# Side-chain swaps in a minibinder for biotin carboxyl carrier protein

The target is the biotin carboxyl carrier protein of acetyl-CoA carboxylase from Fusobacteriaceae.

Target sequence: MKIDIKTIKELSENIEKYGLEEITLESEGTKISLKKEVEKTIPTEIMVEPRVATKTSKKTTKTKAVETKEKNYNSIKSPMVGTYYGAASPDKDAFVKEGQIVEVGDILCIVEAMKLMNEVKADSRYRIVKSLLTDGRSVTKGCDLFLVEEV

Starting binder: SSPADRRVIRLLRELIRALKRARSVRDAKRIVRYGGMKIRQAVREAGYRSRARRRALRILEMIERFILDN

Folding the sequences together gives this model.
Amino acid sequence: MKIDIKTIKELSENIEKYGLEEITLESEGTKISLKKEVEKTIPTEIMVEPRVATKTSKKTTKTKAVETKEKNYNSIKSPMVGTYYGAASPDKDAFVKEGQIVEVGDILCIVEAMKLMNEVKADSRYRIVKSLLTDGRSVTKGCDLFLVEEV
Amino acid sequence: SSPADRRVIRLLRELIRALKRARSVRDAKRIVRYGGMKIRQAVREAGYRSRARRRALRILEMIERFILDN
């Protein structure tokens, strides 16, 4: 089975046209049956393995004298090994921005592990002082994700 | 339609829109994994009795099988 970006876009357009219209019409009391077409024209799989591989925690700690500028902020740490994402999708803004005040339960980022998405949420009211990672970066359990201060 | 139906439909529409803009298969898979999780959560919280919500799940399942199950 082969999947490329063009095939994905074509699928998305077809589903939007037939699937969403049908759902919307039925919810408004209108019934229009659309045929589902399942065609097996799936192109070759293109795999870019972004799998977690890096645990750079120790190499970066002993040589970094720059951390004296952090003023002893608390940090929000990754609950597990995985891949960091700061936004719901590549074309959306980050869940939080530096300087933003977050409330308990606010989603701060995602850590993807073993193809499962784990939302990292604020456990207290914080101001986000610094966002430490960028999308696609590998993280280890206990790795700092954000510097924060309680407010 | 109910507020729960509208929320599920909106989440599905957002997932589809993001897929149309995806720049790589990796991004498409990421979009489906996270968006799918959010849709399933919204349906679970609101219940399975709505035909609209059940159909949204069926569409999501087709997307997941097509994109994730290569």

Every structure and binding outcome here is computed, not measured.

## Arg30→Trp + Glu61→Ser

Binder Arg30, on helix 2, lies against target Tyr85, Ser89, Pro90 and Met117, hydrogen-bonds to Ala87's backbone and pairs with Asp135. Binder Glu61 makes no steady contact. Could these swaps give a tighter hold?

Result: Yes, a tighter hold is predicted. Trp30 gives up the salt bridge but spreads across target Tyr85, Ala87 through Pro90 and Asp135, hydrogen-bonding to both alanine backbones. Ser61 touches nothing, so the broad ring is the likelier cause. This mutant becomes the template, the best design so far, on which the next swaps are made.

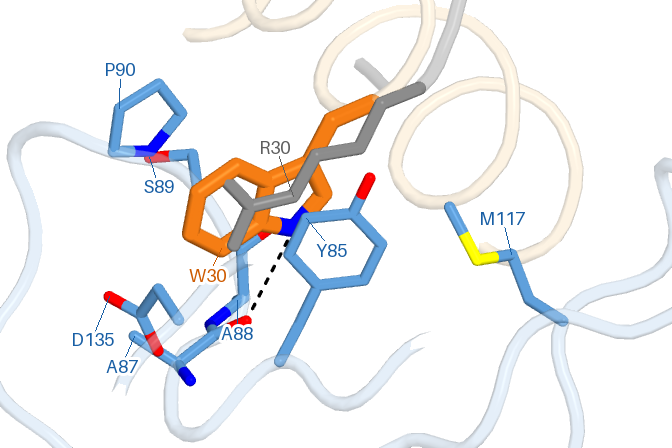
Arg30→Trp beside target Tyr85, Ala87 and Pro90, with the old side chain gray, the new one orange and target residues blue. Only one of the repeated predictions is pictured each time, with dashes for its possible hydrogen bonds; the description keeps to bonds found in a majority of the models.

## Glu14→Arg + Lys38→Arg

Binder Glu14 grazes target Lys92, and binder Lys38 forms a salt bridge with target Glu119. Does this mutant bind more tightly than the template?

Result: No, predicted binding is much weaker. Arg14 brings positive charge near target Lys92, and Arg38 loses the bridge despite keeping its charge. Either could hurt, and neither is kept.

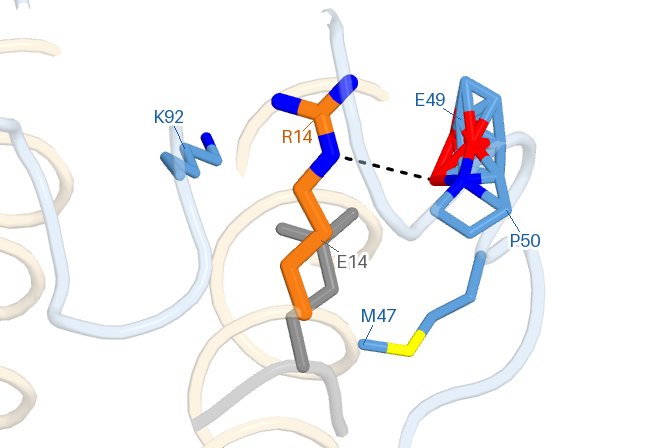
Glu14→Arg with target Met47, Glu49, Pro50 and Lys92.

## Arg26→Phe + Arg58→Phe

Binder Arg26 skims target Tyr85, Asp135 and Gly136, while Arg58 has no lasting partner. What would you anticipate from two phenylalanines?

Result: A predicted decline. Phe26 rests on target Tyr85 and Phe58 finds nothing. Perhaps one ring contact cannot repay the loss of two charged surface residues. The template stays.

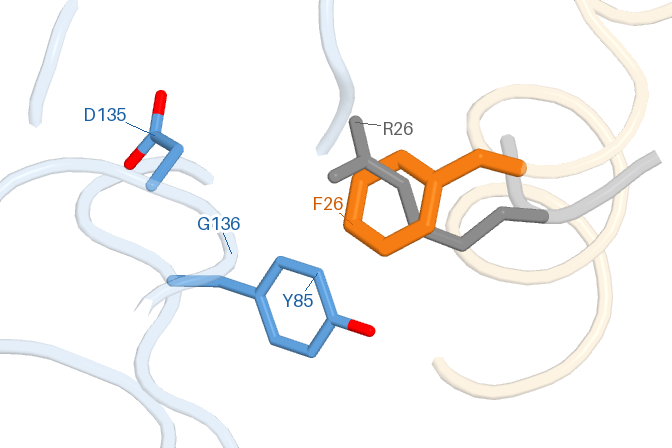
Arg26→Phe with target Tyr85, Asp135 and Gly136.

## Asp27→Gln + Phe66→Arg

Binder Asp27 sits against target Pro90, and Phe66, on helix 3, against target Thr7 and Leu11. Is binding tightened or loosened?

Result: Tightened, by the look of the prediction. Gln27 keeps target Pro90, while Arg66 keeps only Leu11. A neutral amide may suit the proline better than an acid, but the contacts offer no clear explanation. Both swaps join the template.

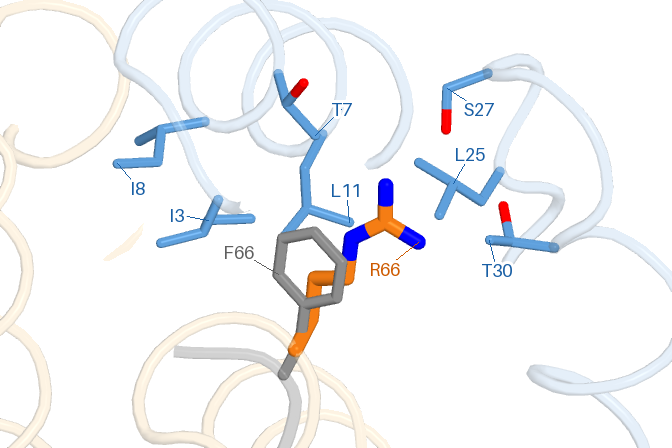
Phe66→Arg with target Ile3, Thr7, Ile8 and Leu11.

## Gln41→Arg + Met62→Phe

Neither binder Gln41 nor Met62 steadily touches the target. If the template acquires these swaps, which way does binding move?

Result: Probably nowhere; the prediction stays flat. Phe62 reaches target Leu11 and Ile15. Arg41 pairs with target Glu119 as binder Lys38 lets go, apparently trading one salt bridge for another. Neither swap is adopted.

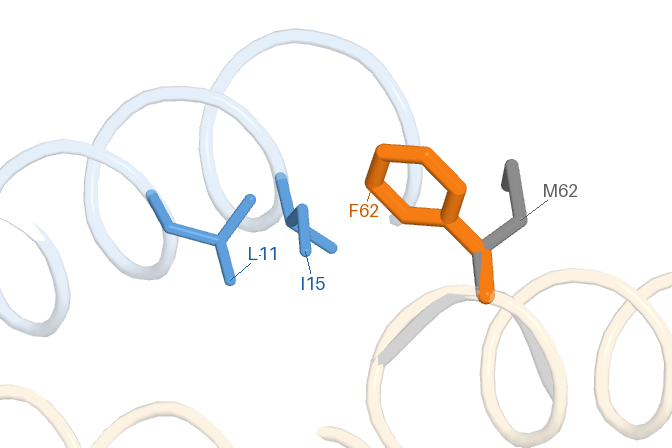
Met62→Phe with target Leu11 and Ile15, the old binder overlaid on the new pose.

## Met37→Phe + Arg66→Phe

Binder Met37 nestles against target Met117 and Glu119, and Arg66 touches target Leu11. Could these rings tighten the hold?

Result: No, the predicted hold is far looser. Phe66 contacts target Ile3, Thr7 and Leu11, but Phe37 loses Met117. Methionine may simply fit better, although undoing the earlier swap at 66 could also cost something. The template stands.

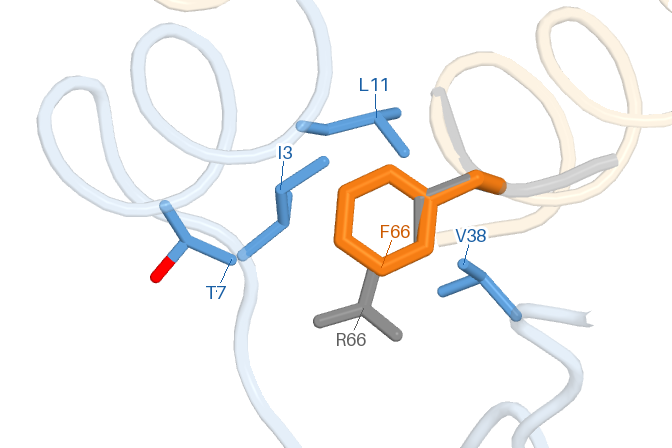
Arg66→Phe with target Ile3, Thr7 and Leu11, the old binder overlaid on the new pose.

## Lys20→Ser + Met37→Ile

Binder Lys20, on helix 1, touches target Glu13 and pairs with Glu16. Binder Met37 meets target Met117 and Glu119. Does this mutant outbind the template?

Result: No, it is predicted to bind far more weakly, with no reliable placement on the target. Serine cannot form the salt bridge, and branched isoleucine may lack methionine's reach. Both are dropped.

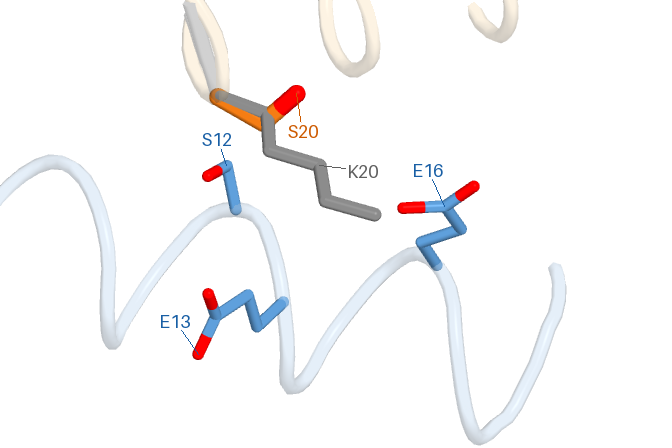
Lys20→Ser overlaid on the template's pose, with target Ser12, Glu13 and Glu16.

## Ile31→Trp + Lys38→Tyr

Binder Ile31 leans on target Pro90, and Lys38 pairs with target Glu119. What would you expect from bulky aromatics here?

Result: A steep predicted decline, leaving the binder's position uncertain. Tryptophan may crowd the target's Pro90 loop, and tyrosine has no charge to offer Glu119. The template is unchanged.

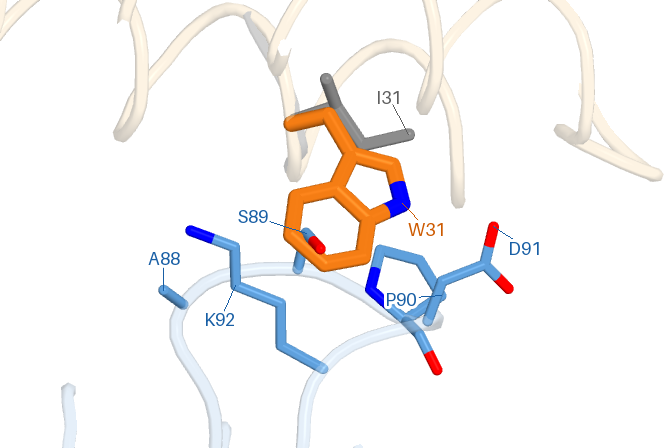
Ile31→Trp overlaid on the template's pose, with target Ala88 through Lys92.

## Ile31→Ser + Tyr48→Arg

Binder Ile31 contacts target Pro90, while Tyr48, in a binder loop, has no steady partner. Do these swaps tighten or loosen binding?

Result: They loosen it in the model. Ser31 only brushes target Ser89 and Pro90, and Arg48 stays unengaged. Together with the tryptophan mutant, this suggests position 31 suits a medium-sized nonpolar side chain. Neither swap is kept.

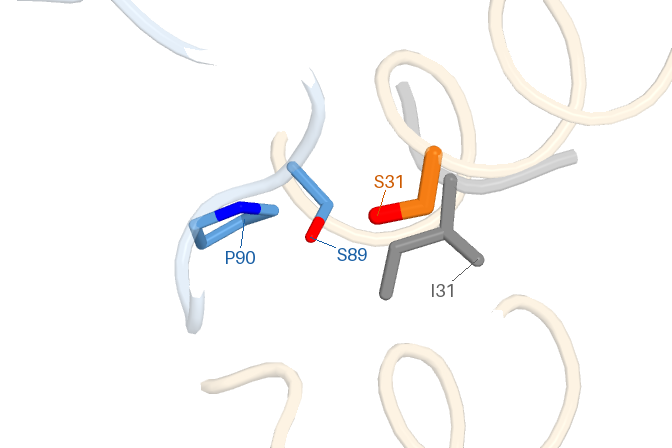
Ile31→Ser with target Ser89 and Pro90.

## Ala28→Glu + Met62→Phe

Binder Ala28 touches target Ile8, and Met62 lacks a steady contact. Which way would this pair move binding?

Result: Upward, the prediction suggests. The pose shifts: Phe62 settles on target Thr7 and Leu11, Glu28 grazes Met1, and binder Arg26 gains Tyr85, while binder Lys20 loses its salt bridge. Phe62 brought no gain alongside Arg41, so the benefit may depend on Glu28 or the new pose. This becomes the template.

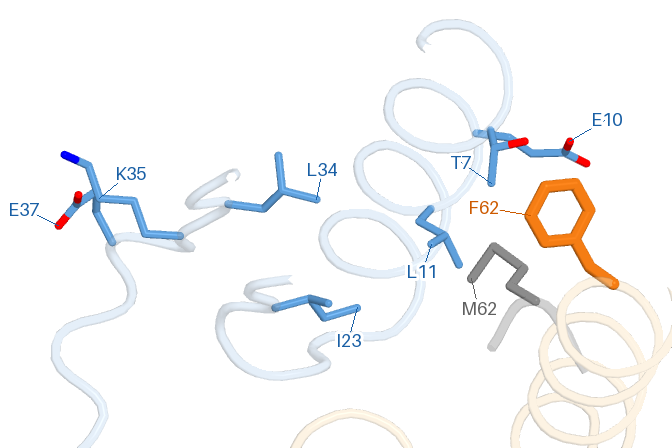
Met62→Phe with target Thr7, Glu10 and Leu11.

## Arg13→Phe + Gln27→Val

Binder Arg13 now has no steady partner, and Gln27 lies on target Pro90. Could two hydrophobic replacements strengthen the hold?

Result: No, the modelled hold is much looser. Phe13 finds target Ile23 and Val27 keeps Pro90, but the pose moves and binder Arg26 leaves Tyr85. Valine's poor fit in helices may contribute. The template stays.

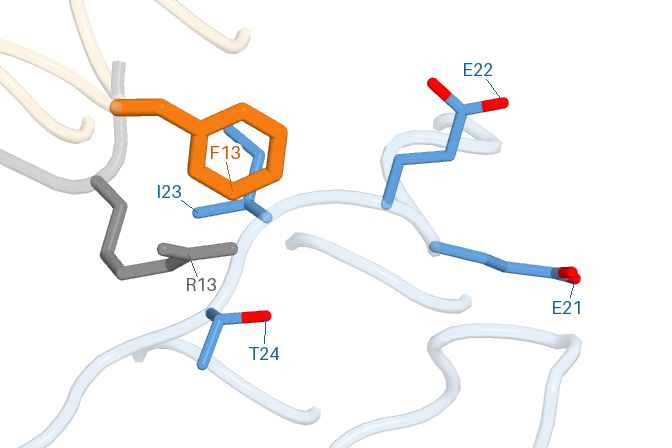
Arg13→Phe with target Glu21 through Thr24.

## Leu12→Tyr + Ile67→Val

Binder Leu12 makes no lasting target contact, and Ile67 just reaches target Met1. Is this mutant a tighter binder than the template?

Result: No, predicted binding is weaker. In a shifted pose, Tyr12 touches nothing and Val67 skims target Ile3. These contacts do not account for the loss. Both swaps are discarded.

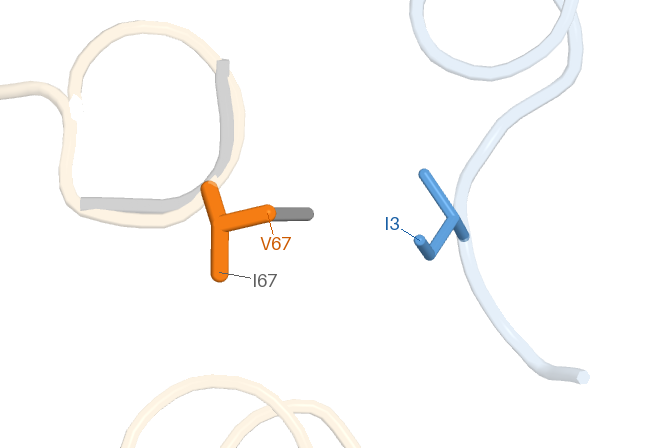
Ile67→Val with target Ile3, the old binder overlaid on the new pose.

## Trp30→Leu + Arg33→Lys

Binder Trp30 covers the target patch around Tyr85 and Pro90. Binder Arg33 pairs with target Glu112, hydrogen-bonds to Lys115's backbone and touches Met117. What outcome would you anticipate?

Result: A large predicted decline, with no trustworthy docked arrangement. Leucine lacks tryptophan's breadth and ring NH, and lysine may be unable to hold several partners as arginine does. The template keeps both residues.

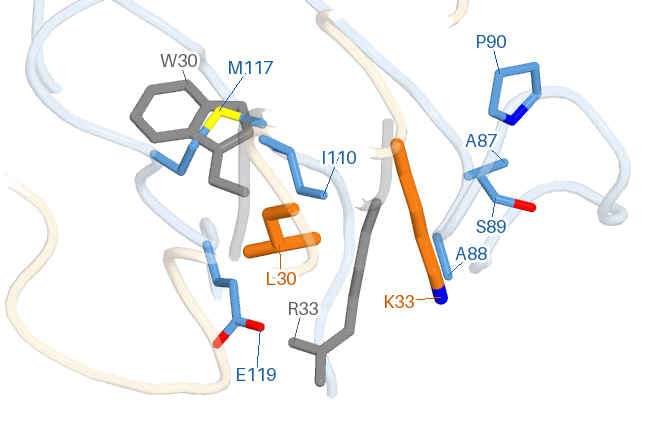
Trp30→Leu + Arg33→Lys with target Ala87 through Pro90, Ile110, Met117 and Glu119.

## Arg21→Phe + Met37→Gly

Binder Arg21 forms a salt bridge with target Asp91, and Met37 rests on target Met117 and Glu119. Is binding tightened or loosened?

Result: Greatly loosened, by the prediction, which cannot place the binder with confidence. Phenylalanine cannot make the bridge, while glycine removes a packing side chain and may weaken helix 2. Neither goes forward.

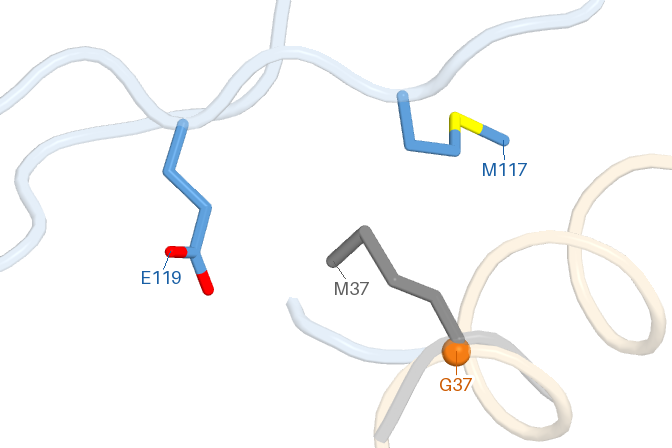
Met37→Gly overlaid on the template's pose, with target Met117 and Glu119.

## Arg13→His + Ile67→Met

Binder Arg13 is unengaged, and Ile67 lightly touches target Met1. Where would these swaps take binding?

Result: Probably nowhere, as the prediction stays about level. The pose shifts, with His13 meeting target Glu16 and Met67 meeting Ile5. Such peripheral contacts seem to add little. The template remains.

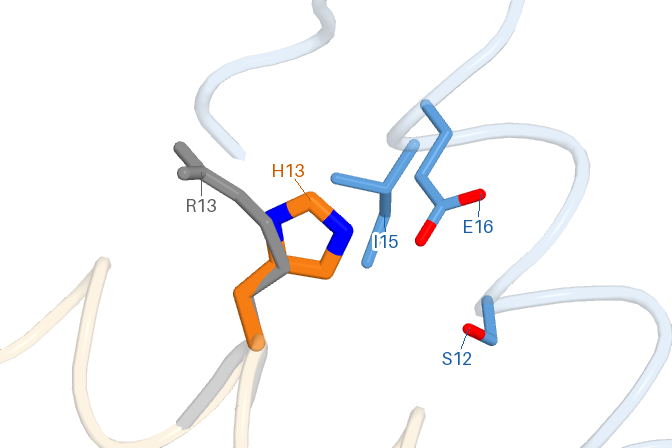
Arg13→His with target Ser12, Ile15 and Glu16, the old binder overlaid on the new pose.

## Gln27→Glu + Ile59→Met

Binder Gln27 contacts target Pro90, and Ile59 brushes target Leu11 and Asn14. Could this pair improve the hold?

Result: No, the predicted hold stays similar. The binder shifts, Met59 reaches target Ile15 and Glu27 keeps Pro90. Negative charge at 27 thus seems tolerable, so charge alone is unlikely to explain the earlier gain with glutamine. The template stands.

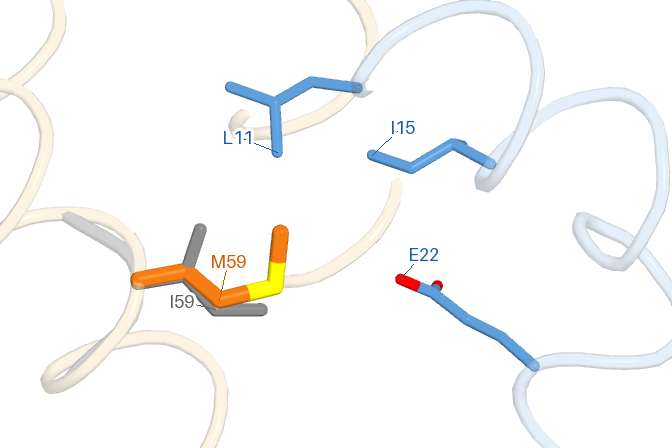
Ile59→Met with target Leu11, Ile15 and Glu22, the old binder overlaid on the new pose.

## Ile9→Met + Tyr34→Arg

Binder Ile9 touches target Leu20. Binder Tyr34 sits among target Ala88, Phe95, Ile110 and Met117 and hydrogen-bonds to Glu119. Does the mutant bind more tightly?

Result: No, computed binding is far weaker, and no convincing complex emerges. Arginine could in principle pair with target Glu119, but its charge probably suits this largely nonpolar site poorly. Met9's share is unknown, and both are dropped.

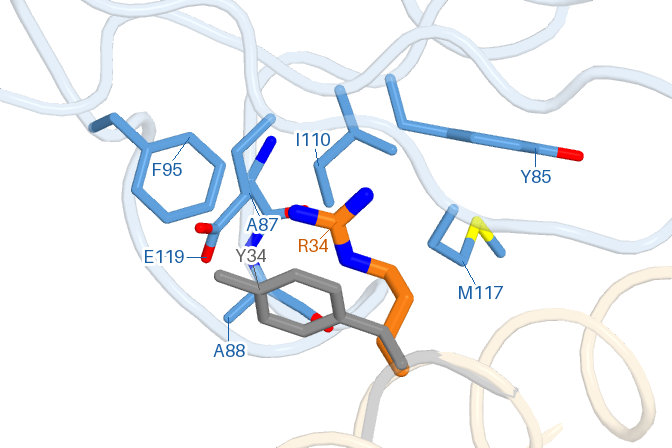
Tyr34→Arg overlaid on the template's pose, with target Phe95, Ile110, Met117 and Glu119.

## Ile9→Ala + Arg13→Met

Binder Ile9 lies against target Leu20, while Arg13 has no regular partner. What would you expect here?

Result: Essentially no predicted change. The pose shifts, both new residues touch target Ile23, and Met13 also reaches Glu26 and Ser27. Helix 1 seems able to exchange contacts at little cost or benefit. The template stays.

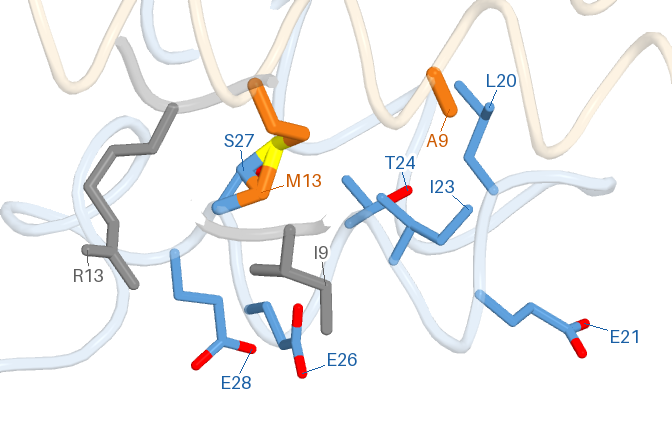
Ile9→Ala + Arg13→Met with target Leu20, Ile23, Glu26 and Ser27.

## Glu28→Ala + Trp30→Tyr

Binder Glu28 grazes target Met1. Binder Trp30 spans target Tyr85, Ala87 through Pro90, Met117 and Asp135. Do these swaps tighten or loosen binding?

Result: They loosen it sharply in the model. The pose shifts and Ala28 regains target Ile8. Tyr30 touches target Tyr85, Ile110 and Met117 and keeps the Ala87 hydrogen bond, but loses Ala88 through Pro90. The smaller ring is a plausible cause, though reverting position 28 may matter too. Neither is kept.

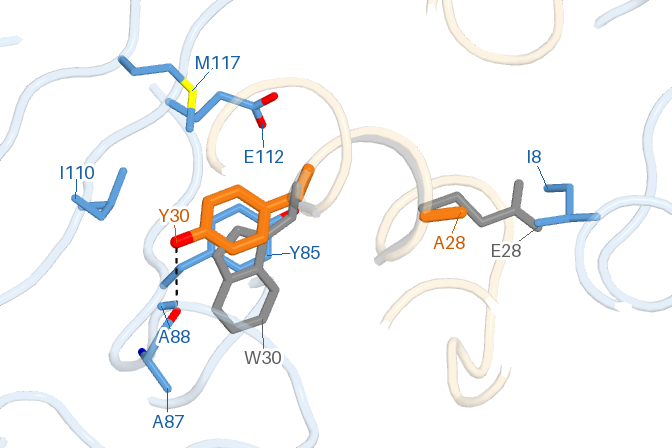
Glu28→Ala + Trp30→Tyr with target Ile8, Tyr85, Ala87 and Met117, the old binder overlaid on the new pose.

## The best design

The best design carries Asp27→Gln + Ala28→Glu + Arg30→Trp + Glu61→Ser + Met62→Phe + Phe66→Arg. It is predicted to bind far better than the starting binder, with a confidently modelled interface.

Final binder: SSPADRRVIRLLRELIRALKRARSVRQEKWIVRYGGMKIRQAVREAGYRSRARRRALRILSFIERRILDN

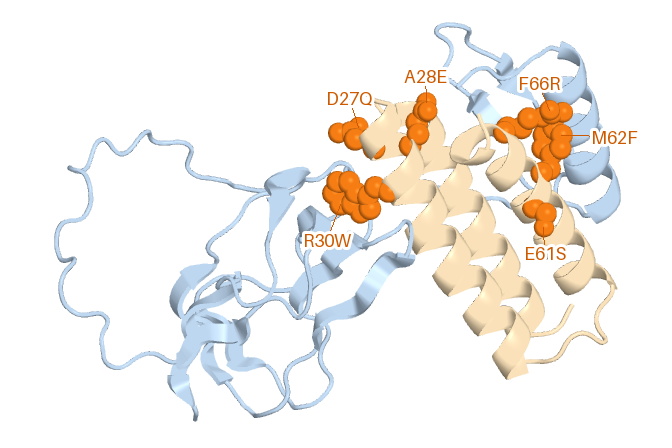
The final complex, with the target pale blue, the binder pale orange and side chains that differ from the start as orange spheres.

## What this target wants

Because the swaps came in pairs, each preference is an inference. The predictions favor an interface carried by binder helix 2: broad, hydrogen-bonding Trp30 against the target's Tyr85 to Pro90 stretch, medium-sized Ile31 on Pro90, aromatic Tyr34 by Phe95 and Ile110, and flexible Met37 on Met117.

Around that core, they favor complementary charges: binder Arg33 with target Glu112, Lys38 with Glu119, Arg21 with Asp91, and Glu14 with Lys92. On helix 3, Phe62 offers a nonpolar face to target Thr7 and Leu11, in a design that also has Glu28 and Arg66. Binder positions 9, 13, 59 and 67 accept some variation.

The predictions argue against shrinking binder Trp30, charging position 34, replacing Met37, making position 31 tiny or bulky, and putting positive charge beside target Lys92. Extra hydrophobic contacts at the edges seldom improve predicted binding.